Biochemist: How does a nanobody grip a site where hydrophobic side chains lie among charged ones, beside a loop offering hydrogen bonds? The target is small ribosomal subunit protein eS17: MGIKPTYIKKIGIELLEFHEEKFTNDFDENKKAVASATNVPSKRVRNRVAGYITRKINTGKFKK

The starting nanobody, numbered sequentially rather than by antibody convention, is: DVQLVESGGGLVQAGGSLRLSCAASGFALSEYAIYWGRQAPGKGREWVSGILSVGEFTAYASSVKGRFTISRDNAKNTLYLQMNNLKPEDTALYYCARRDDRNDDDYYWGQGTQVTVSS

Here is the predicted structure of the unmutated complex.
């Protein structure tokens, strides 16, 4: 069974609240930033969180 | 009323340890991402460490990773920062903060606790 989308979203939003300056519009950079910044244990979760963050930045929907 | 009260600061020799506490009231600590920040004299505020509301996930600034450990005790509604191997550059006013979800531009801040590390 999969990880719920709201779980991924909540992690991504909270990381942006902590470290907006460490994230970019580049998915590969954001994968590394999530991995280095947090102790999130699953590569799958880290990649999905990075994808969410990248999308949020690219669409301009995250304030600041 | 949302309130954050920091304690545990003091004067310590380089290489020493301190544990800071942030007592929260008016909200459940487990429901929000909470972080520690610090401000050295004459400098801007620096983000230090945070703990997510989801799971036990934590984040650290590179300057403190491996030396500082953030944790929370939901029963006491208290956030902690264990600081080991302290350096003079860690000298700052340390405060905890939570985002104001009614106004995305605002945070609830404590008044802070002073940490001074002598060489």

Structural biologist: It must cover the greasy parts while satisfying the polar ones. All structures and outcomes here are predictions, untested by experiment.

Biochemist: What about mutating the binder's serine 53 to phenylalanine, glutamate 56 to asparagine and threonine 58 to leucine, all in CDR2?

Structural biologist: Predicted binding is weaker. In the starting design, our baseline, Ser53 hydrogen-bonds to target Glu14 and Thr58 to target Asn39, which Glu56 only grazes. The mutant cannot be placed reliably, perhaps because both hydroxyls disappear.

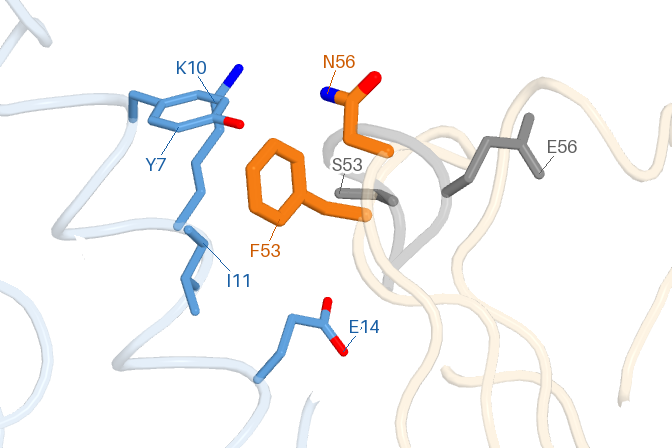
Serine 53 to phenylalanine and glutamate 56 to asparagine, old side chains gray and new orange, with target Tyr7, Lys10, Ile11 and Glu14 blue. The close-ups each come from a single predicted structure, whose polar contacts are dashed; a bond that most other predictions lack is treated as absent in the text.

Biochemist: And threonine 58 to leucine alone?

Structural biologist: It is predicted to be damaging, with no dependable pose. Thr58 bonds to target Asn39 through backbone and side chain, and leucine can offer only the backbone.

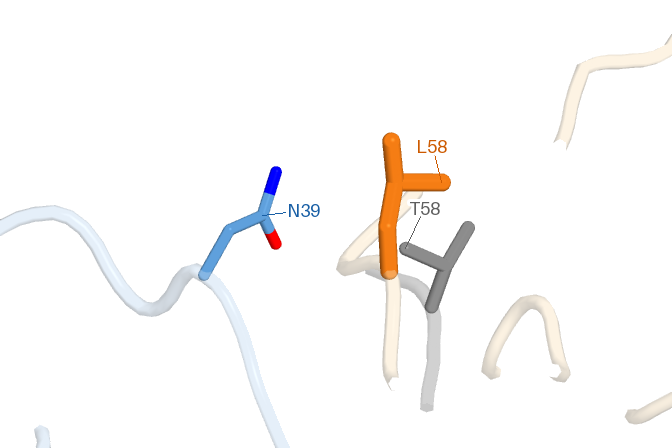
Threonine 58 to leucine, with target Asn39.

Biochemist: Next door, phenylalanine 57 to isoleucine?

Structural biologist: That is a predicted gain, and becomes the baseline. Isoleucine keeps the ring's contacts with target Ile11 and Val40 but gives up Pro41. A smaller, branched hydrophobe may fit better between helix and loop.

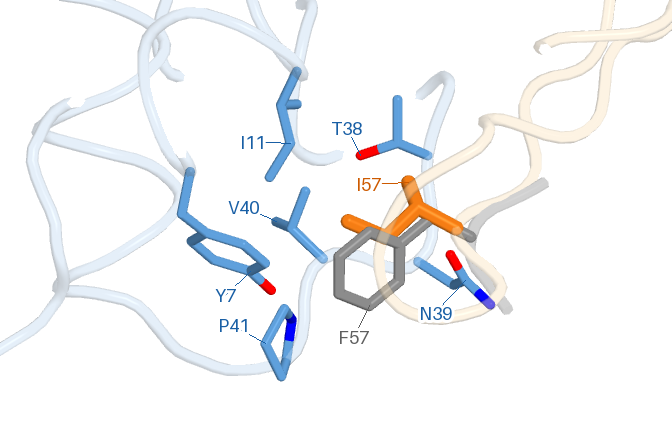
Phenylalanine 57 to isoleucine, with target Ile11, Val40 and Pro41.

Biochemist: Tyrosine 35 to phenylalanine, isoleucine 51 to valine and serine 53 to leucine?

Structural biologist: Predicted binding is much weaker, and the pose uncertain. Tyr35 in CDR1 rests against target Phe18, which Ile51 hardly reaches. Losing Ser53's side-chain bond to target Glu14 may hurt, but its effect isn't isolated.

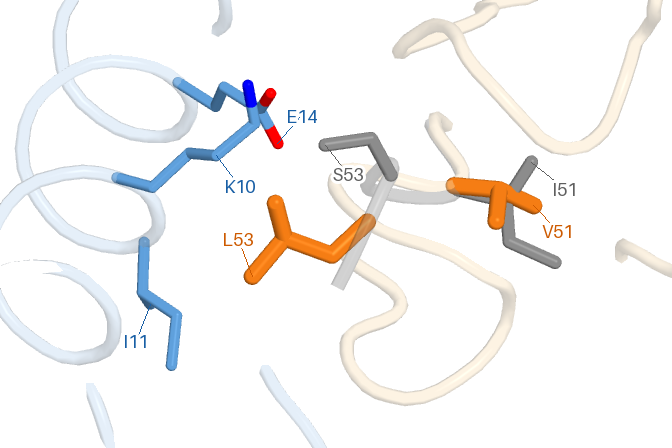
Serine 53 to leucine and isoleucine 51 to valine, overlaid on the earlier pose, with target Lys10, Ile11 and Glu14.

Biochemist: Glutamate 31 to aspartate, with threonine 58 to leucine?

Structural biologist: Predicted binding is reduced. Position 31 in CDR1 makes no lasting contact either way. The binder shifts: Leu58 meets target Phe18, Ile57 takes over backbone pairing with target Asn39, and Leu52 loses its packing on the target helix.

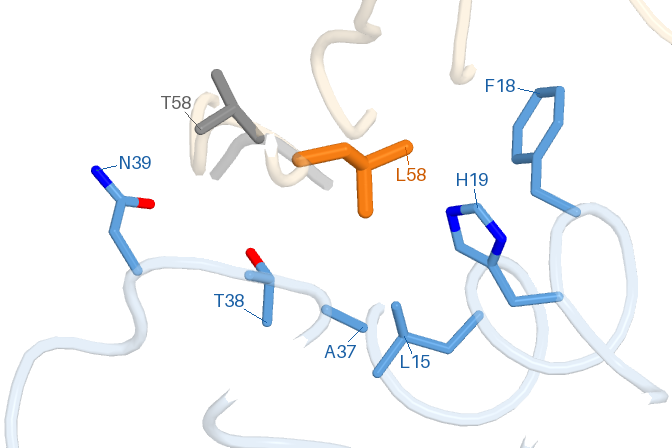
Threonine 58 to leucine, with target Phe18, Thr38 and Asn39.

Biochemist: Alanine 33 to serine and serine 53 to arginine?

Structural biologist: A large predicted loss. Ala33 in CDR1 lies against target Glu14 and Phe18, so both mutations alter partners of that glutamate. Without a credible pose, the cause stays open.

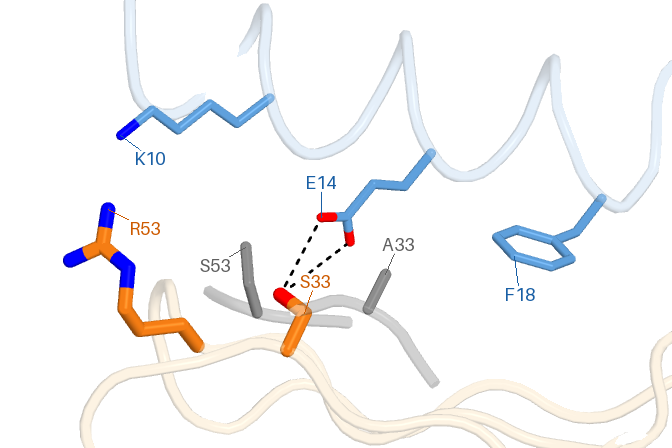
Alanine 33 to serine and serine 53 to arginine, with target Lys10, Glu14 and Phe18.

Biochemist: How about valine 54 to threonine and threonine 58 to serine?

Structural biologist: They are predicted to diminish binding, and no clear pose emerges. Val54 nestles against target Tyr7, Lys10 and Ile11, where a hydroxyl may be unwelcome. Serine keeps the hydroxyl that bonds to target Asn39, but lacks a methyl that might orient it.

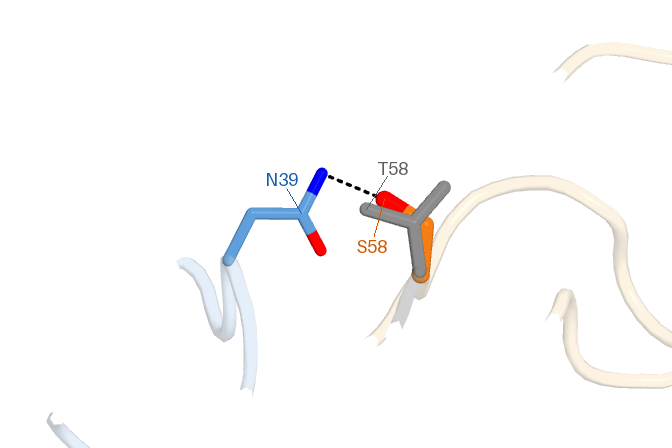
Threonine 58 to serine, with target Asn39.

Biochemist: Glycine 55 to leucine, with aspartate 104 to proline in CDR3?

Structural biologist: Predicted binding is stronger, so both join the baseline. Where glycine has no stable contact, Leu55 reaches target Ile3 and Tyr7, plausibly burying more hydrophobic surface. Position 104 stays off the target, though proline could help by stiffening its loop.

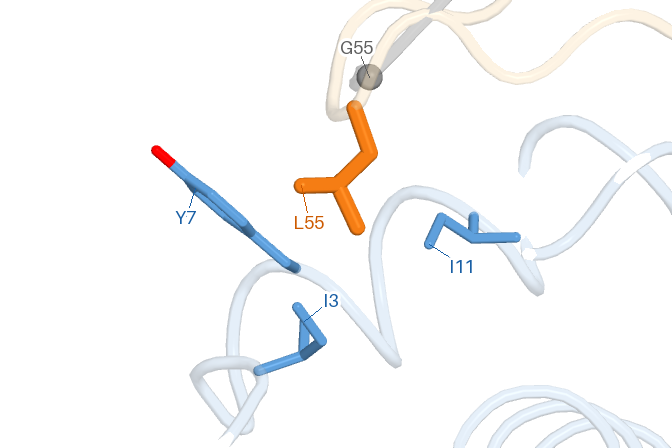
Glycine 55 to leucine, with target Ile3, Tyr7 and Ile11.

Biochemist: What does serine 53 to phenylalanine do by itself?

Structural biologist: It gives a predicted loss. The ring touches target Tyr7, Lys10, Ile11 and Glu14, but serine's hydrogen bonds to Glu14 vanish, and binder Leu52 and Val54 lose some packing. The added contact apparently doesn't repay that disturbance.

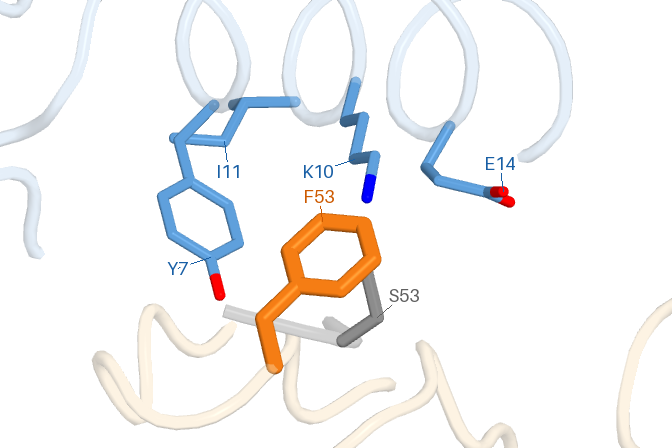
Serine 53 to phenylalanine, with target Tyr7, Lys10, Ile11 and Glu14.

Biochemist: Glutamate 56 to glycine, threonine 58 to leucine and asparagine 103 to glutamate?

Structural biologist: This mutant is predicted to be advantageous and becomes the baseline. Leu58 now keeps the backbone bonds to target Asn39 and also leans against it. Neither Gly56 nor Glu103 holds the target. Glycine's flexibility may let CDR2 accommodate leucine, although the baseline also differs from the earlier attempts.

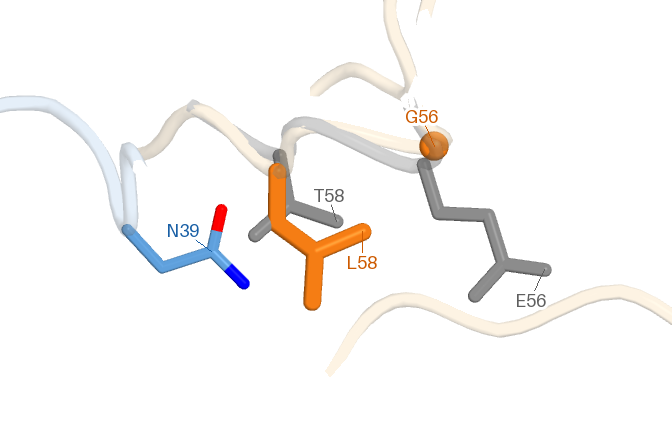
Threonine 58 to leucine and glutamate 56 to glycine, with target Asn39.

Biochemist: And leucine 52 to isoleucine?

Structural biologist: Predicted binding is sharply reduced, with no trustworthy placement. Leu52 sits against target Glu14 and Leu15. Branching closer to the backbone may be awkward among these particular neighbours.

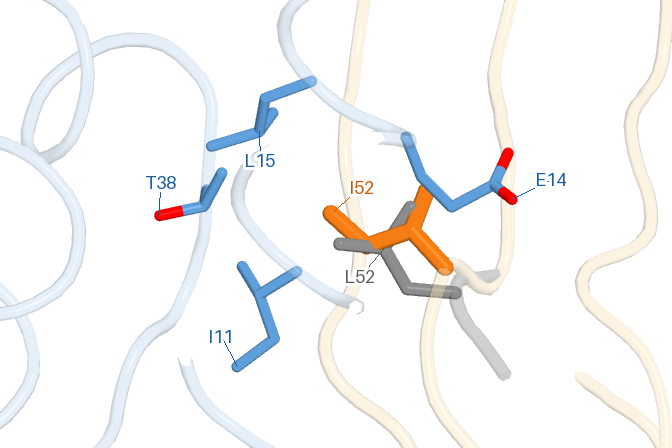
Leucine 52 to isoleucine, with target Ile11, Glu14 and Leu15.

Biochemist: Leucine 52 to glycine and arginine 99 to asparagine?

Structural biologist: The pair is predicted to be very damaging, and the pose is unresolved. Glycine removes the side chain covering the target helix, while asparagine cannot replace the salt bridge from CDR3's Arg99 to target Glu17. Either could be responsible.

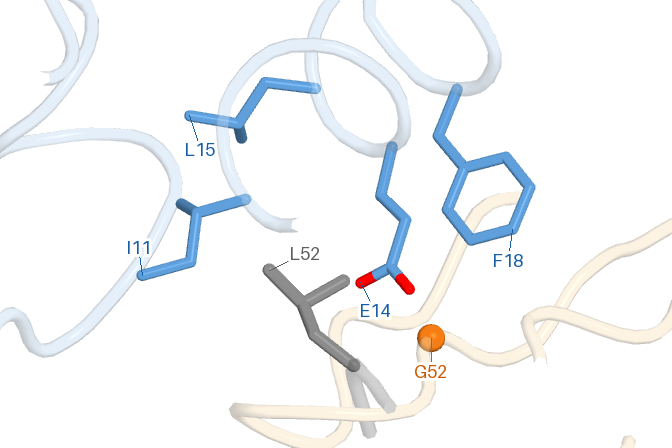
Leucine 52 to glycine, with target Glu14, Leu15 and Phe18.

Biochemist: Leucine 52 to isoleucine with aspartate 105 to asparagine?

Structural biologist: Predicted binding is far weaker. Ile52 retains leucine's contacts, but Ser53 lets go of target Glu14. Asn105 sheds aspartate's like-charge encounter with target Glu17, yet also its backbone bond there, and merely brushes target Lys63. The lost bonds may outweigh the relief.

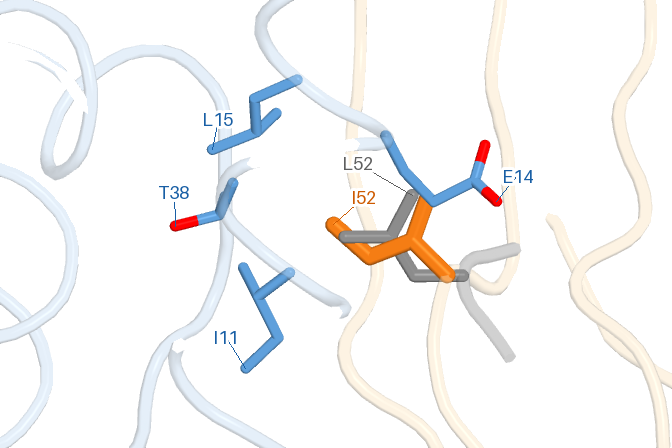
Leucine 52 to isoleucine, with target Glu14, Leu15 and Thr38.

Biochemist: Alanine 33 to serine and aspartate 101 to asparagine?

Structural biologist: Predicted binding is improved, and both carry forward. Position 33 trades packing on target Glu14 for a hydrogen bond. Binder Tyr35 and Arg99 also bond to that carboxylate as Ser53 releases it, perhaps satisfying it better. Position 101 has no steady contact, but could act indirectly.

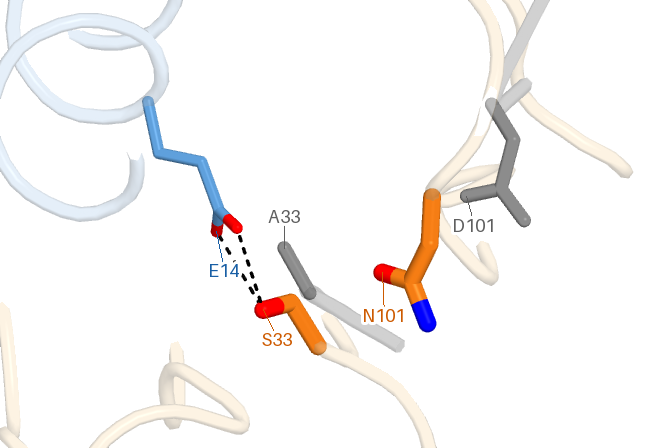
Alanine 33 to serine and aspartate 101 to asparagine, with target Glu14.

Biochemist: In CDR3, arginine 99 to glutamine and tyrosine 107 to arginine?

Structural biologist: The predicted loss is large, leaving no convincing pose. Arg99 forms salt bridges with target Glu14 and Glu17, and Tyr107 hydrogen-bonds to the latter. A positive charge moved elsewhere seemingly cannot replace that geometry.

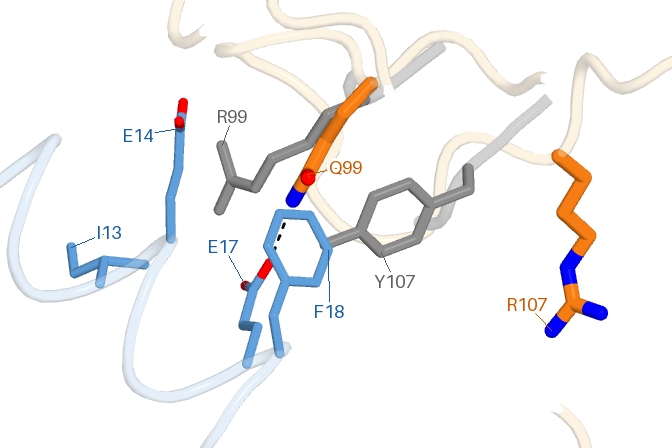
Arginine 99 to glutamine and tyrosine 107 to arginine, with target Glu14 and Glu17.

Biochemist: Leucine 52 to isoleucine with serine 53 to arginine?

Structural biologist: Together they are predicted to boost binding, and enter the baseline. Ile52 adds target Leu15 to leucine's contacts with Ile11 and Glu14, and Leu55 regains target Tyr7. Ser53 by now scarcely meets target Glu14, so it may be dispensable. Arg53, however, sits near the like charge of target Lys10, so the contacts explain this only partly.

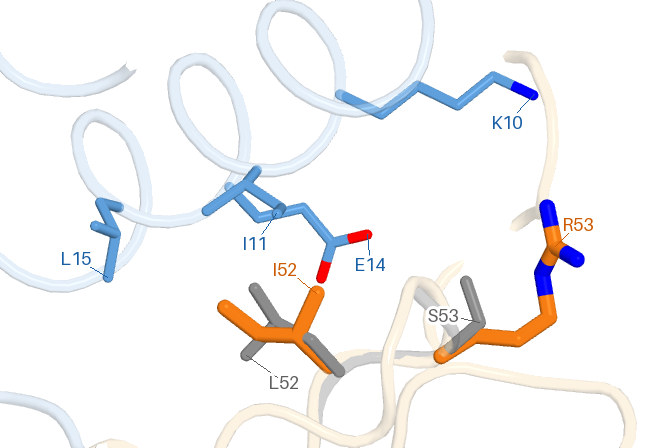
Leucine 52 to isoleucine and serine 53 to arginine, with target Lys10, Ile11, Glu14 and Leu15.

Biochemist: Glycine 50 to alanine, arginine 53 to threonine and tyrosine 107 to threonine?

Structural biologist: Predicted binding is greatly reduced. Ala50 makes fuller contact with target Phe18, and Thr53 meets target Lys10 without repulsion. But binder positions 107 and 105 lose hydrogen bonds to target Glu17, and Arg99 its salt bridge to target Glu14, which probably matters more.

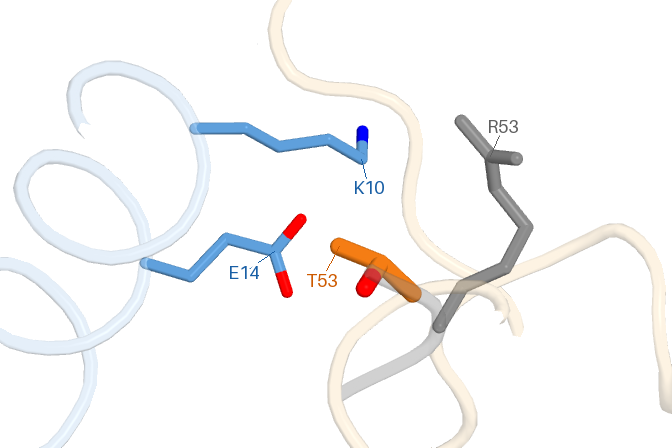
Arginine 53 to threonine, with target Lys10 and Glu14.

Biochemist: Tyrosine 35 to histidine, isoleucine 57 to tyrosine and leucine 58 to serine?

Structural biologist: They are predicted to be highly damaging, with no settled pose. Histidine may not span target Glu14 and Phe18 as Tyr35 does, Tyr57 may crowd target Thr38 and Val40, and Ser58 offers target Asn39 less packing surface.

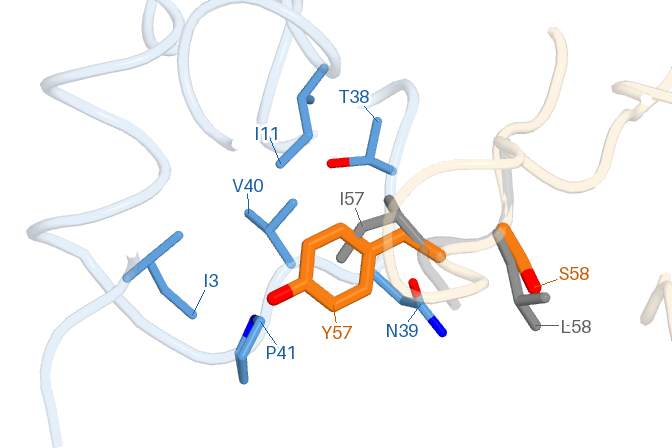
Isoleucine 57 to tyrosine and leucine 58 to serine, with target Thr38, Asn39 and Val40.

Biochemist: Which design is best overall?

Structural biologist: The baseline that adds Ile52 and Arg53, with predicted binding far stronger than at the start: DVQLVESGGGLVQAGGSLRLSCAASGFALSEYSIYWGRQAPGKGREWVSGIIRVLGILAYASSVKGRFTISRDNAKNTLYLQMNNLKPEDTALYYCARRDNREPDDYYWGQGTQVTVSS

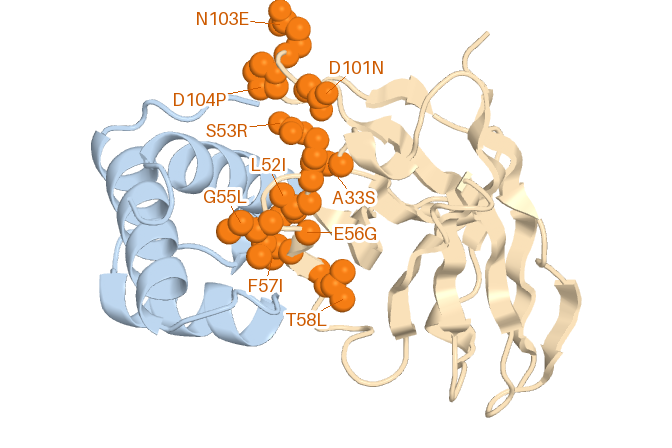
The final complex, target pale blue and binder pale orange, with side chains that differ from the start as orange spheres.

Biochemist: So what does this target want from a binder?

Structural biologist: The predictions favor aliphatic side chains at binder positions 52, 54, 55 and 57, covering target Ile3, Tyr7, Ile11, Leu15 and Val40, with binder Tyr35 and Trp47 against target Phe18. Position 58 should keep its backbone paired with target Asn39. For target Glu14 and Glu17, they favor the binder's Arg99 and the hydroxyls of Ser33, Tyr35 and Tyr107.

They argue against stripping those glutamates of partners, an aromatic ring at 57, or replacing Ser53 while it still bonds to target Glu14. Context matters too: Ile52 and Leu58 each bring a predicted loss alone, yet both belong to the best design.